# Mutating a helical minibinder against a Chloroflexota phosphohydrolase

The target is a phosphohydrolase from Chloroflexota, possibly a single domain of the full protein. The site is mostly helical. It includes nonpolar L15, L22, L40, W43 and F44, polar Q19 and Q39, charged R26, D34 and E35, and a stretch from P70 to T73 that runs from a helix into a loop.

Target sequence: MTTRYEADGRYYHNLSHIQHMLQTIRSMPADDYDETAVQLAVWFHDVIYDPRAADNEVQSAAYARQVLAPLLTPELVAEVERLILLTITHDTAVTDVNGRILLDADLATLGSDPAIYDRYGTAIRREYAYVPDDVYRQERAKLLTRFLQKEYIFICAAFREQLESRARQNLQRELAALER

The binder has 71 residues and meets the target with two helices.

Starting binder: MKKKKKTKKSEKKKKELGKKLKALKKAMKNLFKKYKDYFDDAGDDEVEELFEEMFELYMLIAKRVRKQEEQ

Predicted starting complex, target first:
């Protein structure tokens, strides 16, 4: 059962991640956002994924453009591309309604129950199985530290209210384990 | 004639809408297949959930396509 995901290499960046993002967005208080643009960005943002590649988001945005340009207005296609590319840096203005929802949904797993968070961490480690453990632990610790140094991990007030505290607890717990 | 011209424009919009919805249906099938192939042996519940999510996405896009073609 577990070996089929090892062959594919998509232990976290898969359908479960997409479903979790969509469920999170649907459960949060409504903002005046472009539901079509945001859902398209969710579905396309990791459609091209290779953990060894440096340009997955760029390739995913290009694929979204290829599929959507014959169907939708240039303005909507450009917004979907923009949203996908925001996942490179995971930062945007608080006034960017579409962007803040997409980015916070992409990080929502950080604020999950500890068991769900730990499964996410295991899945990510498996995707990076080709990386030596000492290098992985060092780079992972740097990433977790960058999140913890932010005043807020989440941009949206609703995401902060529901997820911020638990996310920080999860990150700190993993960071402590990595330092051992 | 004005009525003939109006009917011709209406039929052109209807044909173009049909082409876009057919293309959308094909795009959604390709996306479904792409995500389904993440799992060698996806269970019936997982495949059903993927279908439900993709159907909701299809409806959302189709609504936007119809609105675009009416303008």

Every structure and binding outcome here comes from computation, not experiment. Each variant mutates the running best and is compared with it. Mutations always refer to the binder.

## 1. K20E and D40E

Is this variant predicted to weaken or strengthen the binder's association with the target?

Result: It weakens it greatly and is dropped. On helix 1, K20 only grazes target P70 and L71, and D40 grazes target R4. The glutamates retain just the touch on L71. These faint contacts explain little, but binder Q68 also loses its hydrogen bond to target L71 and its packing on L72, which may matter more.

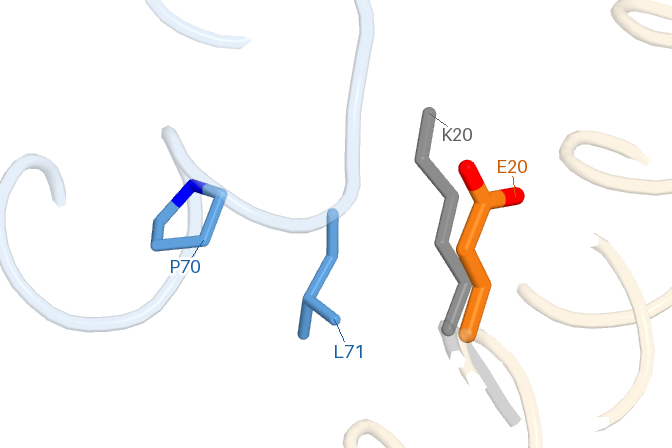
K20E beside target P70 and L71, with the old side chain gray, the new one orange and target residues blue. Each close-up shows one of several predicted models, with close polar atoms joined by dashes; a bond that most other predictions lack is treated as absent in the text.

## 2. K34T and V65T

Say whether this pair raises predicted binding.

Result: It doesn't; it lowers it. K34, on helix 1, packs against target V47, which the shorter threonine scarcely reaches. On helix 2, T65 puts a hydroxyl near target L72 and loses valine's light touch on L71. Either change could suit these nonpolar neighbors poorly, and neither is kept.

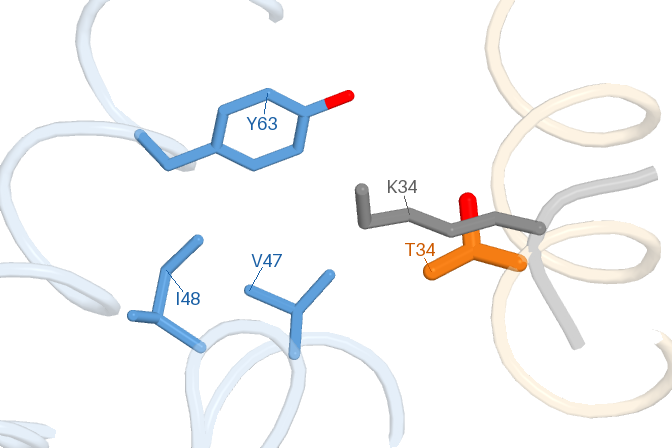
K34T with target V47, I48 and Y63.

## 3. D41G and Q68L

What would you expect these mutations to do to binding strength, if anything?

Result: Probably weaken it sharply, so the starting design stays. Glycine removes D41's salt bridge to target R4. Q68, late in helix 2, hydrogen-bonds to the backbone of target L71 and T73 and packs on L72 and T73. Leucine has no amide for those bonds and keeps only the packing on T73.

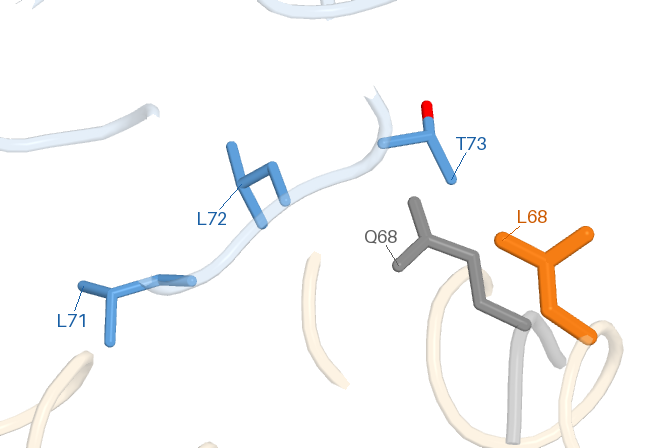
Q68L with target L71, L72 and T73.

## 4. D41N and R64D

Does this variant lose or gain predicted affinity relative to the running best?

Result: It loses affinity and is set aside. Neutral N41 gives up the salt bridge to target R4. On helix 2, R64 pairs with target D34, hydrogen-bonds to T36 and packs on L72 and L76. Aspartate only skims those leucines and carries the same charge as D34, a likely disadvantage.

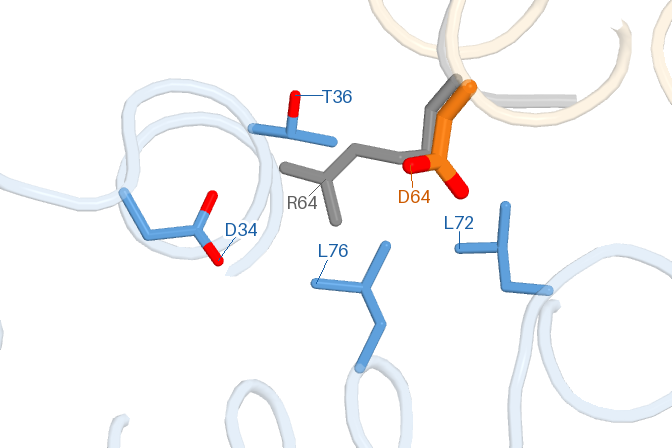
R64D with target D34, T36, L72 and L76.

## 5. E46L and R64Q

In the model, do these mutations weaken or strengthen the association?

Result: They weaken it and are discarded. L46, on helix 2, packs on target Q19, where glutamate had no lasting contact. Q64 preserves the hydrogen bond to target T36 but loses the D34 salt bridge and the leucine packing. Arginine's charge and reach may count for more than that hydrogen bond.

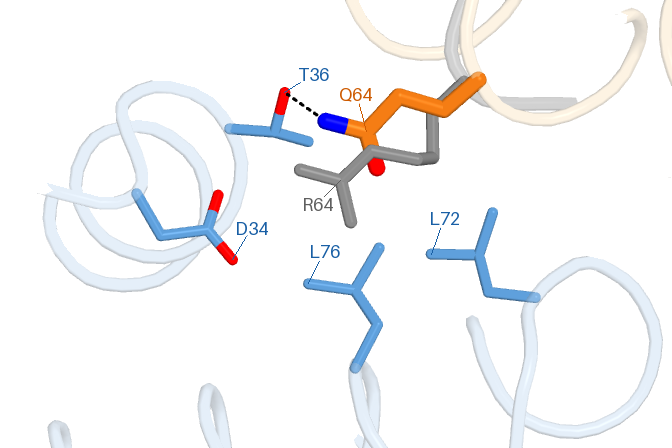
R64Q with target D34, T36, L72 and L76.

## 6. E49D and Q68L

Say whether this combination raises computed binding.

Result: It doesn't; it lowers it, and the running best stands. E49, on helix 2, hydrogen-bonds to target Q19, while the shorter aspartate hardly reaches it. L68 again forfeits the bonds to the target backbone and now only brushes T73. Both losses are plausible causes.

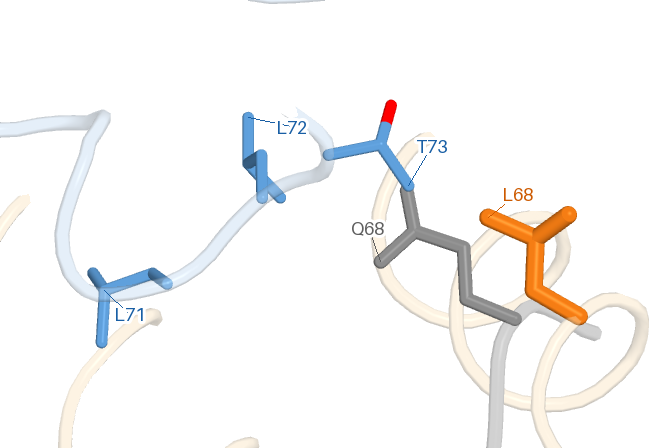
Q68L beside target L71, L72 and T73.

## 7. F39L and E53D

What effect, if any, would you expect these mutations to have on binding?

Result: Probably next to none, and they are not adopted. On helix 1, the smaller L39 loses most of phenylalanine's contact with target L15. On helix 2, D53 keeps glutamate's salt bridge to target R26 and packing on W43, adding contact with L22 and a hydrogen bond to Q19. Binder E49 loses its own bond to Q19, so gains and losses may cancel.

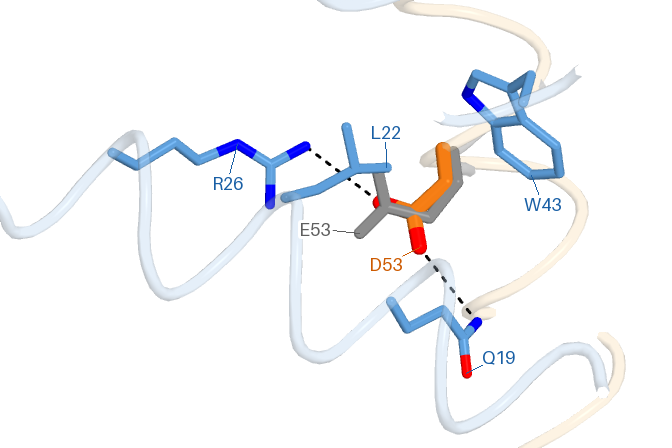
E53D with target Q19, L22, R26 and W43.

## 8. K20R and Q68N

Is affinity predicted to fall or rise against the running best?

Result: It falls steeply, and the variant is dropped. R20, like lysine, only grazes target L71. N68 retains an amide but is a carbon shorter than glutamine, and it loses the backbone hydrogen bonds to target L71 and T73. Position 68 seems to need length as well as polarity.

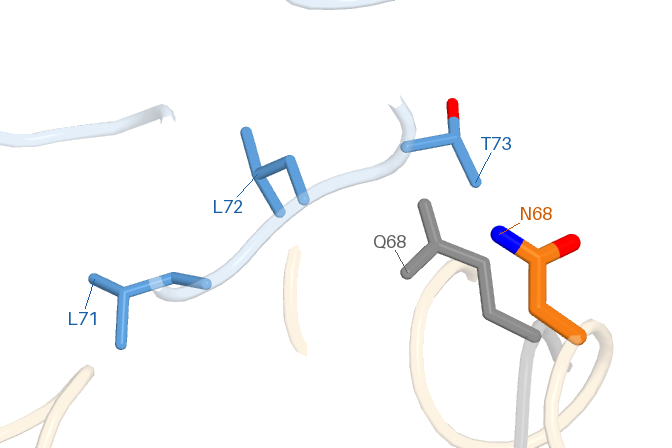
Q68N with target L71, L72 and T73.

## 9. E16V and V65I

Does this variant weaken or strengthen the modelled association?

Result: It strengthens it and becomes the running best. Position 16, on helix 1, has no stable target contact before or after. I65, like valine, lightly touches target L71 and L72. A larger nonpolar side chain may suit those leucines, but the contacts do not explain the gain or show which mutation supplies it.

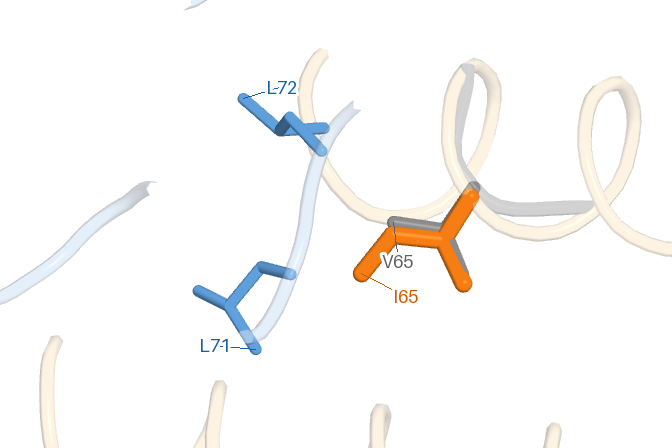
V65I with target L71 and L72.

## 10. D41S and L60V

Say whether these mutations raise predicted binding.

Result: They don't; they lower it and are not kept. In the running best, D41 has no persistent target contact, and serine adds none. L60, on helix 2, packs against target E35 and Q39, whereas valine trades E35 for T36. The shorter, branched side chain may fill this spot less well.

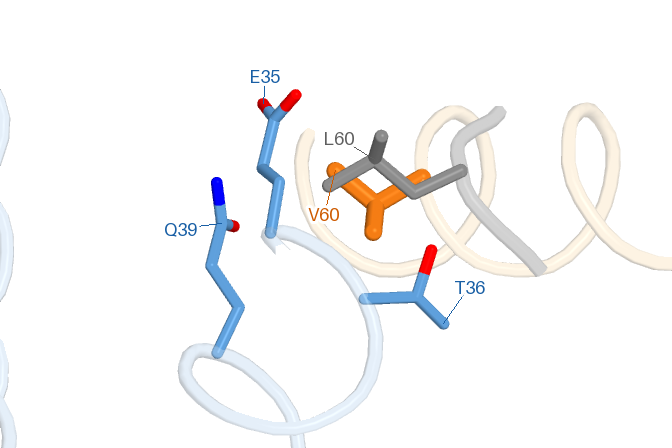
L60V with target E35, T36 and Q39.

## 11. E53D and I61V

What would you expect this pair to do to the strength of binding?

Result: Probably strengthen it, and both mutations join the running best. D53 keeps the salt bridge to target R26 and packs on L22 instead of W43. V61, on helix 2, retains isoleucine's contact with target L40 and adds L72. Binder L31 also gains target W43, and binder Y35 gains N14. Shorter side chains may let the helices settle more snugly, though neither mutation can be credited alone.

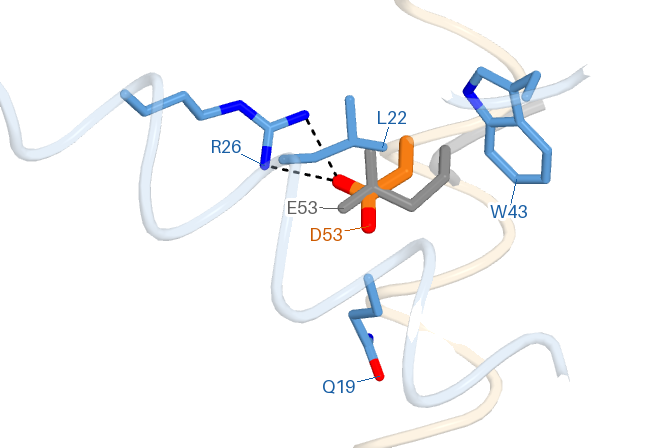
E53D beside target Q19, L22, R26 and W43.

## 12. K34D and L60V

Does this variant lose or gain computed affinity relative to the running best?

Result: It loses affinity and is discarded. K34 now packs on target V47 and Y63, probably through its long carbon chain; aspartate leaves both and just brushes target E6. V60 exchanges target Q39 for T36. Shortening either position has again accompanied a loss.

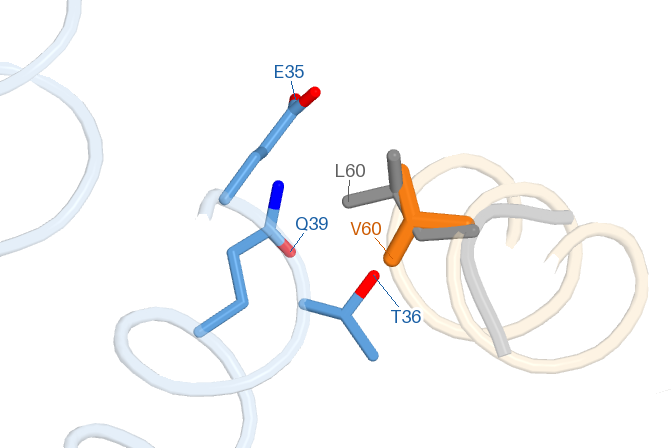
L60V beside target E35, T36 and Q39.

## 13. K2H and D37P

Is the association predicted to weaken or strengthen with these mutations?

Result: Neither, so the running best is unchanged. Position 2, in a loop, makes no lasting target contact with either residue. On helix 1, P37 removes a negative charge near target D8 and packs on A7. Proline's tendency to disrupt helices might offset that relief.

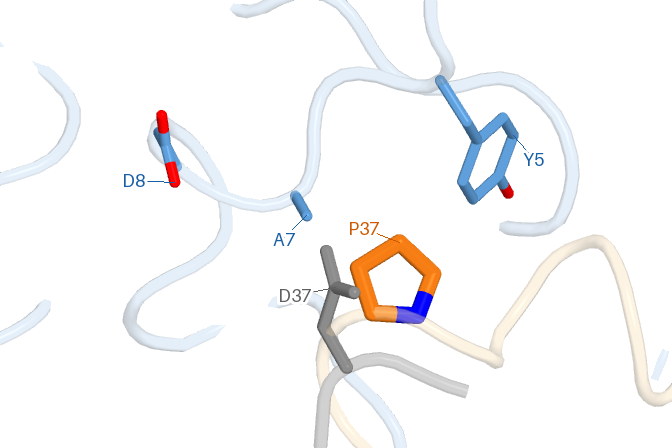
D37P with target Y5, A7 and D8.

## 14. Y35F and E56V

Say whether this pair raises modelled binding.

Result: It doesn't; it lowers it drastically and is dropped. No reliable pose emerges, so the new contacts are unknown. Y35, on helix 1, packs on target N14, L15, I18 and V47 and hydrogen-bonds to the backbone of W43 and V47. Phenylalanine lacks its hydroxyl. On helix 2, valine cannot reproduce E56's salt bridge to target R26 or hydrogen bond to Q39. Either loss could be responsible.

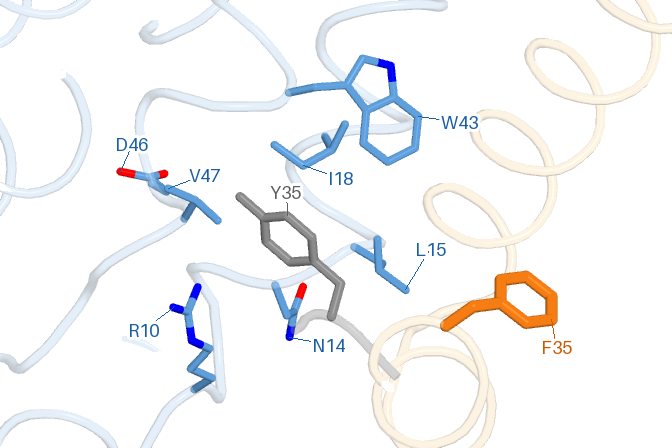
Y35F laid onto the earlier design's pose, with target N14, L15, I18, W43 and V47 among the residues drawn.

## 15. K20F and D53I

How would you expect these mutations to affect binding, if at all?

Result: They probably weaken it severely and are not kept. The model cannot place this variant with confidence. K20 packs on target L71 in the running best, and phenylalanine adds bulk there. Isoleucine might suit target L22, but it cannot replace D53's salt bridge to R26, a possible reason for the loss.

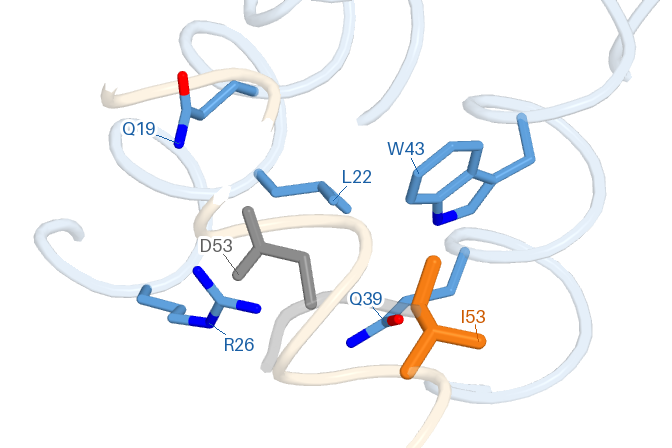
D53I laid onto the earlier design's pose, with target Q19, L22, R26, Q39 and W43.

## 16. D53W and E56L

Is this variant expected to lose or gain affinity against the running best?

Result: It loses a great deal and is set aside. Its pose is too uncertain to read. Both acidic partners of target R26 become nonpolar, which would leave that charge unpaired by them, and tryptophan may also crowd the space beside target L22.

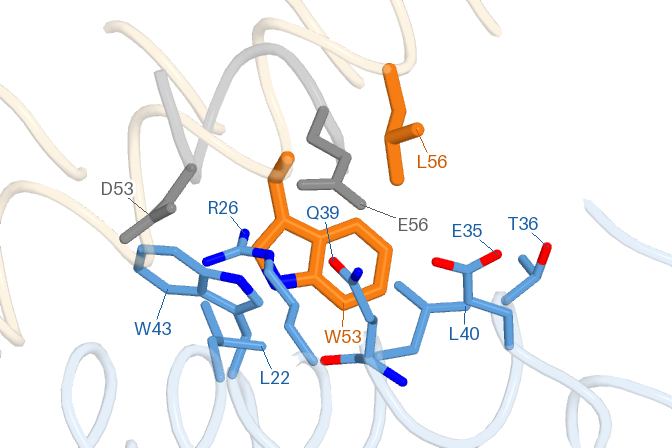
E56L and D53W laid onto the earlier design's pose, with target residues including L22, R26, Q39 and W43.

## 17. A23S and L60E

Do these mutations weaken or strengthen the predicted association?

Result: They weaken it and are dropped. S23, on helix 1, grazes target L71 just as alanine does. E60 replaces leucine's packing on target E35 and Q39 with a negative charge near E35, which probably repels it. Binder E56 also loses its hydrogen bond to target Q39.

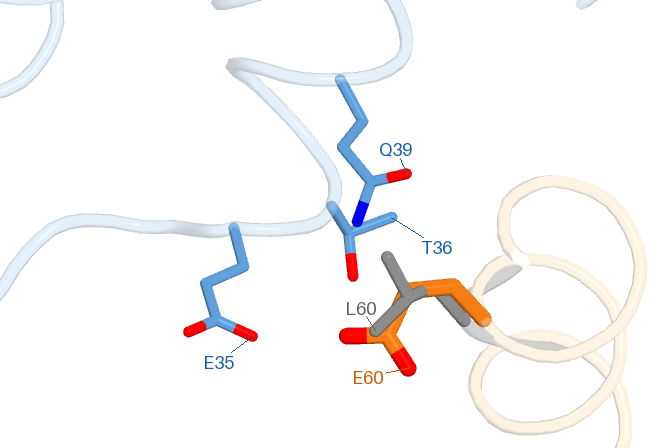
L60E with target E35, T36 and Q39.

## What the target wants from a binder

The overall best is variant 11, carrying E16V, E53D, I61V and V65I. It is predicted to bind far better than the starting design, with a confidently modelled interface.

Final binder: MKKKKKTKKSEKKKKVLGKKLKALKKAMKNLFKKYKDYFDDAGDDEVEELFEDMFELYMLVAKRIRKQEEQ

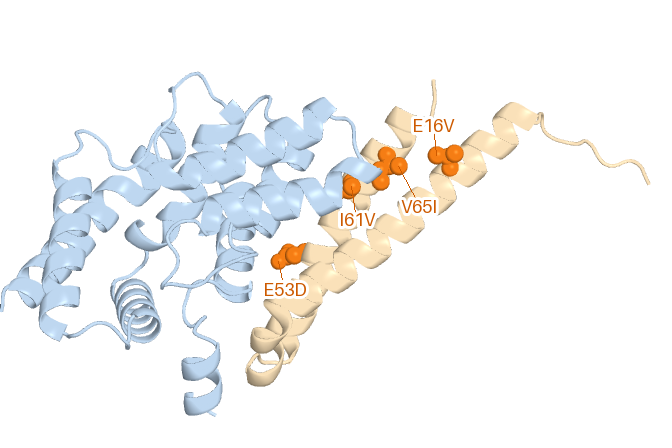
The whole final complex, with the target pale blue, the binder pale orange and side chains that differ from the start as orange spheres.

Because the mutations come in pairs, preferences at single positions are inferences. The predictions favor a nonpolar core, with binder L31, L50, M54 and L57 around target W43, binder F39 on target L15, and binder L24, V61 and I65 against target L71 or L72.

Around that core they favor precisely placed polar groups. Binder Y35 and Q68 bond to the target backbone, acidic D53 and E56 pair with target R26, and R64 pairs with target D34. Lysine at binder position 34 and leucine at 60 supply reach for packing.

The predictions argue against shortening positions 34, 60 or 68, removing the charges at 53, 56 or 64, losing the hydroxyl at 35, or adding an acid beside target D34 or E35.